Scientist: This site lies mostly on β-strands, where greasy side chains sit among glutamines and charged groups. How can a helical minibinder cover the nonpolar patches without stranding polar atoms away from water? The target is a nuclear transport factor 2 family protein from Rheinheimera.

Target sequence: MISLNPTIASYWHAFNRHDTEALLSCFDPEAVLLYQNQIWVGCADIQRWQHQHQQQLQLVGAAEQAGQTLVQAKAGQQVWCYMFALQDGKISRLIVEPGVAA

Starting binder: SNYSPFSVRRILRMFKRRINYLIKHGKYSPENEEFLQWFLELLEANEEEEEEEEEEEEEEEEQ

Modelled complex:
Amino acid sequence: MISLNPTIASYWHAFNRHDTEALLSCFDPEAVLLYQNQIWVGCADIQRWQHQHQQQLQLVGAAEQAGQTLVQAKAGQQVWCYMFALQDGKISRLIVEPGVAA
Amino acid sequence: SNYSPFSVRRILRMFKRRINYLIKHGKYSPENEEFLQWFLELLEANEEEEEEEEEEEEEEEEQ
Repeated sequence: MISLNPTIASYWHAFNRHDTEALLSCFDPEAVLLYQNQIWVGCADIQRWQHQHQQQLQLVGAAEQAGQTLVQAKAGQQVWCYMFALQDGKISRLIVEPGVAA
Repeated sequence: SNYSPFSVRRILRMFKRRINYLIKHGKYSPENEEFLQWFLELLEANEEEEEEEEEEEEEEEEQ
């Protein structure tokens, strides 16, 4: 069983439902998303990012590290690694990187 | 499985490696470079930097 901060849990629920409004409500308005080589800043950018990356991700594991939450998820054979940093209950910084392939 | 499904240390090293690569080889605006530094500082605060530095220094000296 994976226990997550409520904001991060809401992120995953919204992401997997493709609910853009719910997803954006999880982010600070000036949040920064690092997706591989791409930097997405603010809600408009993150909305565009979500529309281009609509996958079903199954959470594999999560851990807390010095106040941030690390999450590993998978879509088919591809593993994705996340680091969520929250500020005032909203995601302020998020890193998304593909993991080592199986 | 051939490797641990979840390793905090490996994940943090992967993020740091990506960000360091982007800072060194990327052509980003000054604003975007500042964002990359924000992520790097966050990762360095959370990493076990002492272990990596100790391993590199001792292996080079003793090996």

Colleague: The starting design lays two helices across the strands. On the first, F15 rests against the target's C81, Y82, M83, I95 and E97, while R18 forms a salt bridge with E97. On the second, F39 covers the target's V32, L34, R93, L94 and I95. All structures and binding outcomes here come from computational prediction, not from laboratory measurement.

Scientist: What does Y3L do in the binder's N-terminal loop?

Colleague: It is predicted to bind better and becomes the baseline. The tyrosine has no stable contact, whereas leucine lies against the target's G61, A62, A63 and L70 and forms a backbone-to-backbone hydrogen bond with A62. The binder's F6 gives up the target's G61, A62 and Q72. A compact aliphatic group probably fits these small residues well enough to hold the loop against the strand.

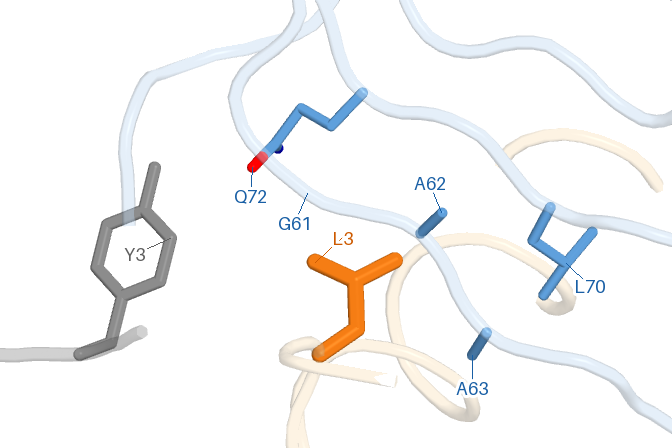
Y3L with the old binder overlaid on the new pose, showing the old side chain in gray, the new in orange, and target residues G61, A62, A63, L70 and Q72 in blue. Here and below, any dashes link polar atoms that lie close in one sampled model; a bond that most other predictions lack is treated as absent in the text.

Scientist: And E49V, on the second helix?

Colleague: Predicted binding is about the same, so the baseline stays. Valine loses the glutamate's contact with the target's A66. The binder's E50 also loses its hydrogen bond to the target's Q65, while its N46 gains one through the backbone, which may compensate.

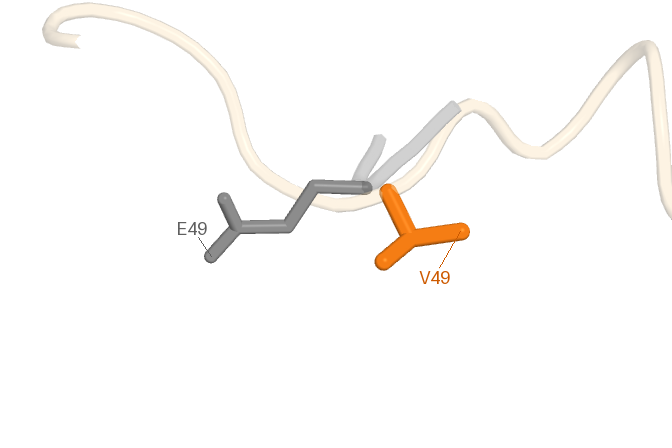
E49V with the old binder overlaid on the new pose and no target residue close enough to draw.

Scientist: What about N2R+M14F?

Colleague: That mutant comes out behind in the prediction and is dropped. In the loop, arginine loses the backbone hydrogen bond that N2 makes with the target's A62. On the first helix, phenylalanine keeps the target's E97 but trades C81 for V100. A rigid ring may follow this surface less well than flexible methionine, though either mutation could be responsible.

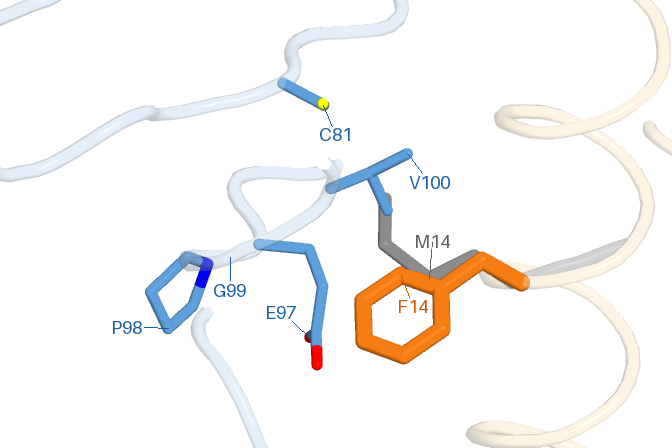
M14F beside target residues C81, E97 and V100.

Scientist: How does F15K+R18G fare?

Colleague: It is a large predicted loss and is discarded. The model finds no reliable placement for the binder, so the new contacts cannot be described. Lysine puts a charge where the ring covers the target's C81, M83 and I95. Glycine removes the salt bridge to the target's E97 and a hydrogen bond to N37, and tends to destabilize helices. Any of these could contribute.

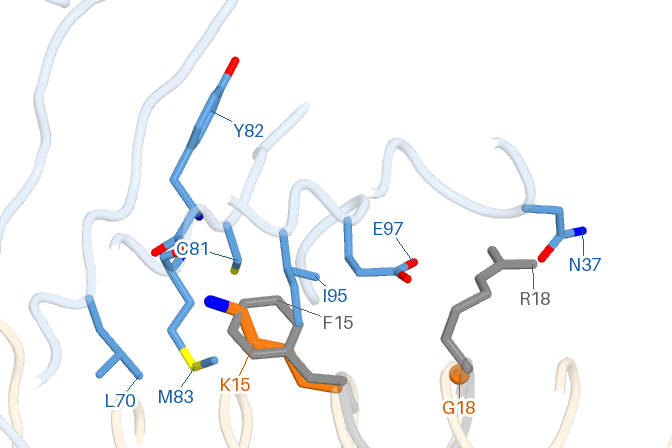
F15K+R18G with target residues including N37, C81, M83, I95 and E97.

Scientist: What happens with E50S, on the second helix?

Colleague: The prediction hardly moves, and the baseline stands. Serine gives up the hydrogen bond to the target's Q65 and finds no lasting replacement. That bond seems to be worth little, as is common where water can substitute for either partner.

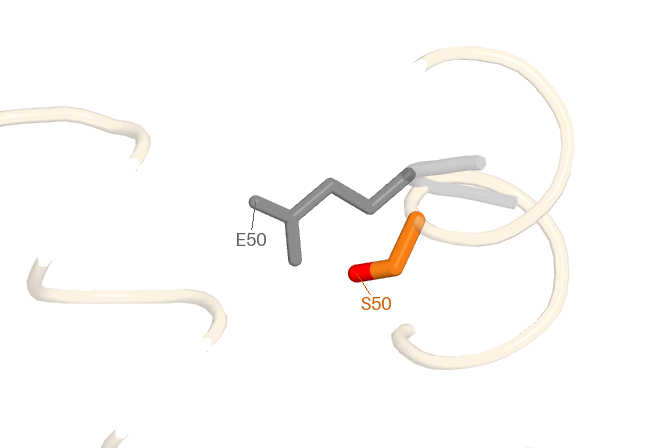
E50S with the old binder overlaid on the new pose and no target residue within drawing range.

Scientist: And L12F+E50A?

Colleague: It comes out level in the prediction and is not kept. On the first helix, phenylalanine retains leucine's contact with the target's L70 and adds Q65, while alanine loses the glutamate's bond to Q65. Elsewhere, the binder's Y28 gains the target's I39, but L3 and L43 slip off the target's L70 and M83, respectively. The larger ring may simply redistribute the packing.

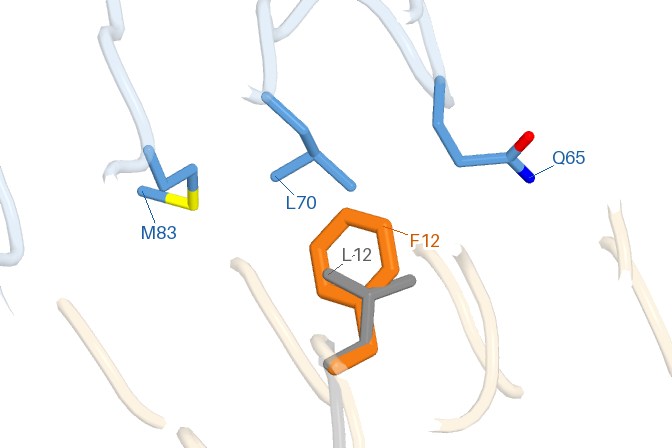
L12F near target residues Q65, L70 and M83.

Scientist: What does N2Q do alone?

Colleague: Predicted binding is essentially unchanged, as is the baseline. Glutamine only grazes the target's A62 and A63, and the backbone hydrogen bond from position 2 disappears. Losing that bond is therefore unlikely to explain N2R+M14F by itself.

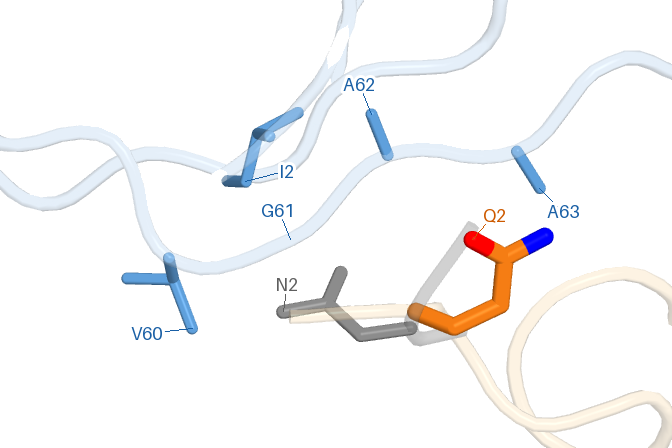
N2Q beside target residues V60, G61, A62 and A63.

Scientist: How about I11L+L43D?

Colleague: The pair is predicted to impair binding and is set aside. On the first helix, leucine touches the target's C81 just as isoleucine does. On the second, aspartate loses the leucine's contact with the target's M83. A carboxylate is costly to pull out of water beside methionine, making L43D the likelier cause, but the mutations are not separated.

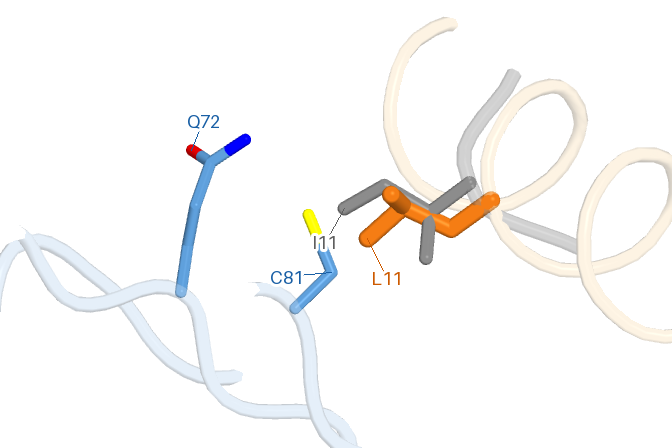
I11L next to target residues Q72 and C81.

Scientist: What does E49I give?

Colleague: No appreciable predicted change, so the baseline holds. Isoleucine preserves the contact with the target's A66, while the binder's E50 loses its bond to the target's Q65. Glutamate, valine and isoleucine fare alike, suggesting that position 49 is undemanding.

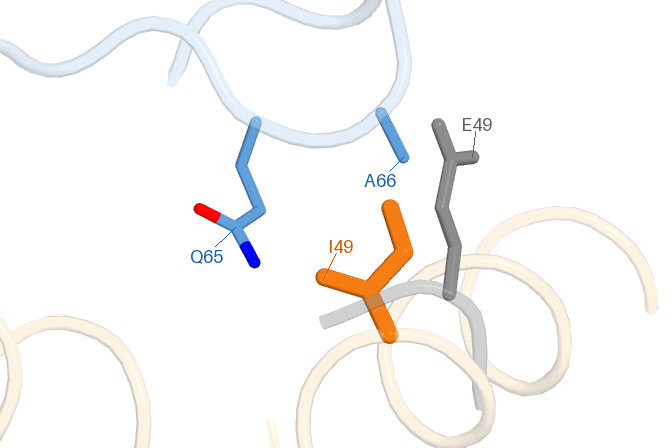
E49I beside target residues Q65 and A66.

Scientist: And L3Q?

Colleague: It is predicted to bind worse, so leucine stays. Glutamine loses the packing against the target's G61, A62, A63 and L70, along with the backbone hydrogen bond. The binder's F6 moves back onto that strand, apparently without making up the difference. Since tyrosine also fails to settle here, the patch seems to prefer a moderately sized, wholly nonpolar side chain.

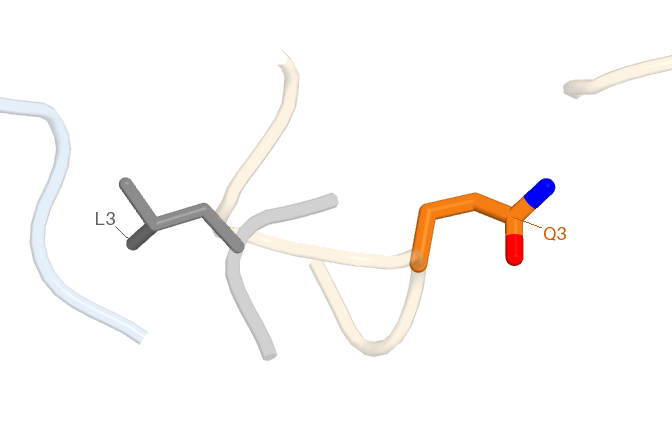
L3Q with the old binder overlaid on the new pose and no target residue near enough to show.

Scientist: What about S7T+Y28R?

Colleague: This comes out ahead in the prediction, and both mutations join the baseline. On the first helix, serine brushes the target's A102, and threonine brushes Q72 instead. In the loop between the helices, tyrosine only skims the target's N37, and arginine has no consistent partner. The binder's L36 and E50 even lose contacts with the target's L34 and Q65, respectively. The contacts do not explain the gain, and neither mutation can be credited alone.

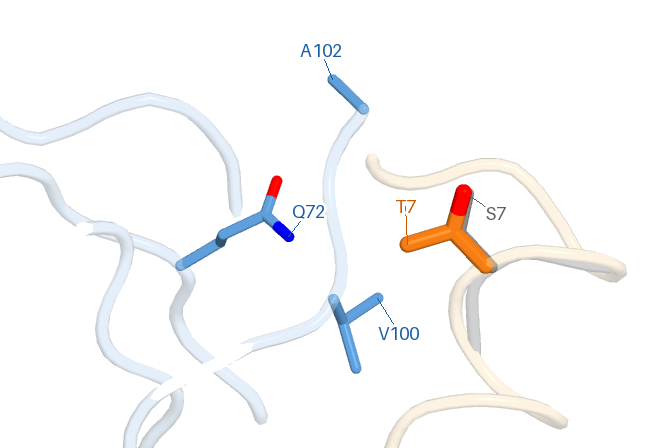
S7T near target residues Q72, V100 and A102.

Scientist: What does N46A do on the second helix?

Colleague: It is about neutral in the prediction and is not adopted. Asparagine lies against the target's Q65 and hydrogen-bonds to Q68, while alanine makes only glancing contact with Q65 and A66. Either that bond matters little or alanine's preference for helices offsets its loss.

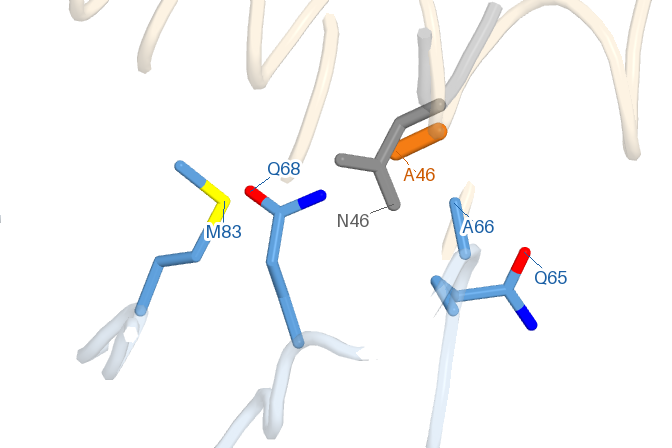
N46A among target residues Q65, A66, Q68 and M83.

Scientist: And L43I+N46A?

Colleague: That is a predicted gain and becomes the new baseline. Isoleucine keeps leucine's contact with the target's M83 and also reaches I95. Alanine rests on the target's Q65 without the bond to Q68. The binder's L22 and E49 also pick up the target's L34 and Q65, respectively. Because N46A alone is neutral, the gain points to L43I, though it may need the alanine nearby. Branching closer to the backbone probably fits this hydrophobic patch better.

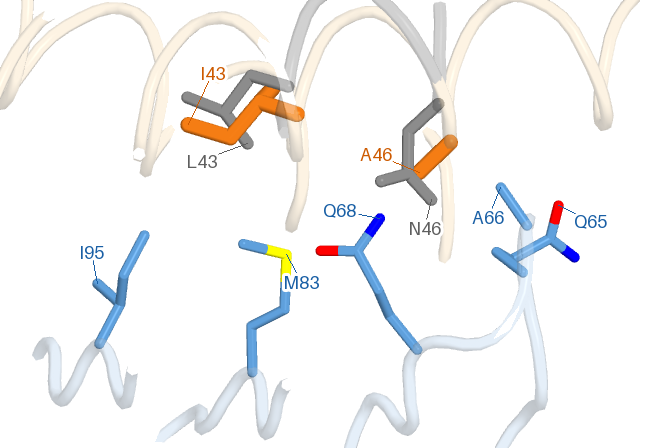
L43I+N46A with target residues Q65, A66, Q68, M83 and I95.

Scientist: How does R10K+F15V fare on the first helix?

Colleague: It is predicted to bind worse and is not retained. Lysine settles against the target's V100, which arginine only brushes. Valine keeps the target's I95 but loses the ring's contacts with C81, Y82, M83 and E97. The binder's I19 and L22 also leave the target's L34. Valine is probably too small to span the patch, although a contribution from R10K cannot be excluded.

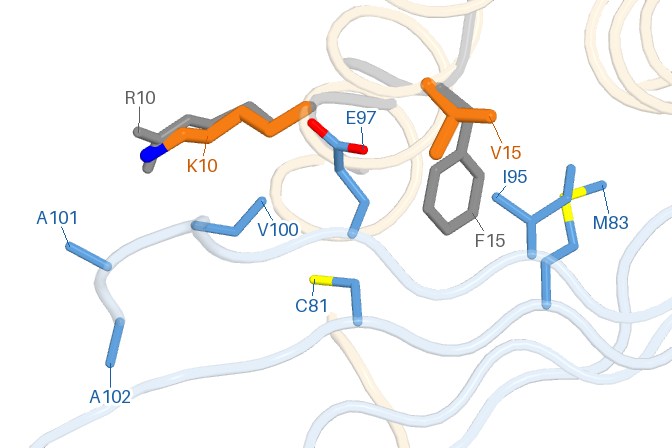
R10K+F15V with target residues including C81, M83, I95, E97 and V100.

Scientist: What about I11L+F39H?

Colleague: It comes out behind in the prediction, leaving the baseline in place. Leucine keeps the target's C81 and adds Q72. On the second helix, histidine retains the target's L34, R93 and I95 but loses V32 and L94. New contacts at the binder's N-terminus do not rescue it. A smaller, more polar ring plausibly suits this greasy surface less well. However, I11L appears in both this mutant and I11L+L43D, so it may share the blame.

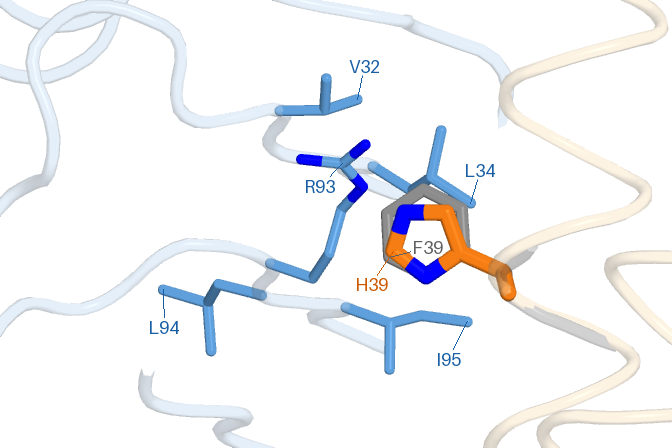
F39H against target residues V32, L34, R93, L94 and I95.

Scientist: And N32E, on the second helix?

Colleague: Predicted binding stays about level, and the baseline is unchanged. Glutamate lies against the target's I39 as asparagine does, although the binder's F35 loses its contact there. The charged tip may remain in water, which would explain the tolerance.

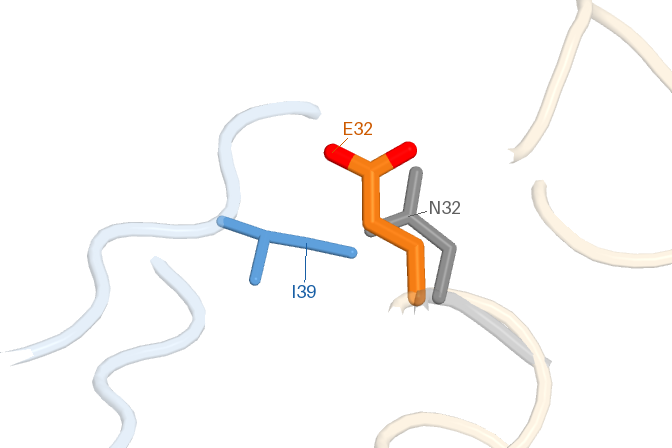
N32E beside target residue I39.

Scientist: What does E50V do?

Colleague: It is predicted to improve binding and is carried forward. In place of the glutamate's hydrogen bond, valine packs against the target's Q65 and bonds to it through the backbone, while the binder's L3 loses the target's L70. Serine and alanine make no stable contact here, so valine's extra nonpolar bulk may be what helps, though those mutants use an earlier baseline.

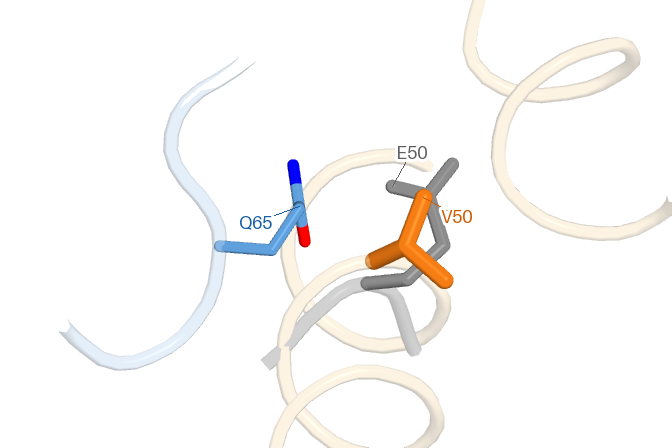
E50V beside target residue Q65.

Scientist: Which design is best overall?

Colleague: The one carrying Y3L+S7T+Y28R+L43I+N46A+E50V. It is predicted to bind far better than the starting design, with a confidently modelled interface.

Its sequence is: SNLSPFTVRRILRMFKRRINYLIKHGKRSPENEEFLQWFLELIEAAEEEVEEEEEEEEEEEEQ

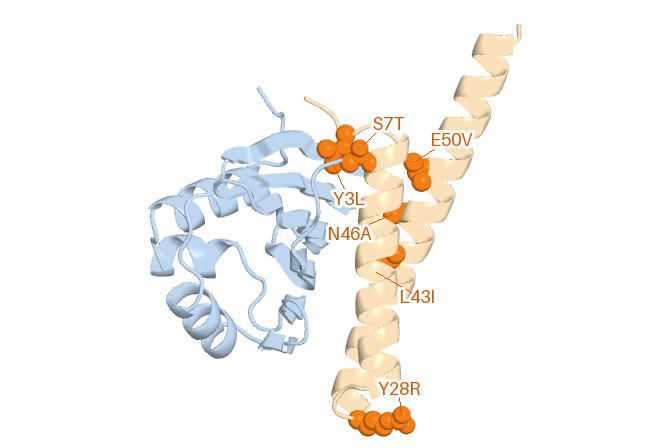
The whole final complex, with the target in pale blue, the binder in pale orange and side chains that differ from the start as orange spheres.

Scientist: So what does this target want from a binder?

Colleague: The predictions favor nonpolar side chains shaped to the strands. The binder's F15 and F39 appear to carry the center, covering the target's surface from C81 and M83 across I95 to V32 and L34. Beside them, R18 pairs with the target's E97 and M14 touches C81. The evidence for these positions comes from contacts and paired mutations, so their individual weights are uncertain.

Around that center, the predictions favor leucine at binder position 3 against the target's G61 to A63, isoleucine at 43 across M83 and I95, and valine at 50 against Q65. T7 and R28 are favored together for unclear reasons, while positions 32, 46 and 49 tolerate the substitutions tried. The predictions argue against tyrosine or glutamine at 3 and, less certainly, against a smaller or charged residue at 15, glycine at 18, histidine at 39 and aspartate at 43.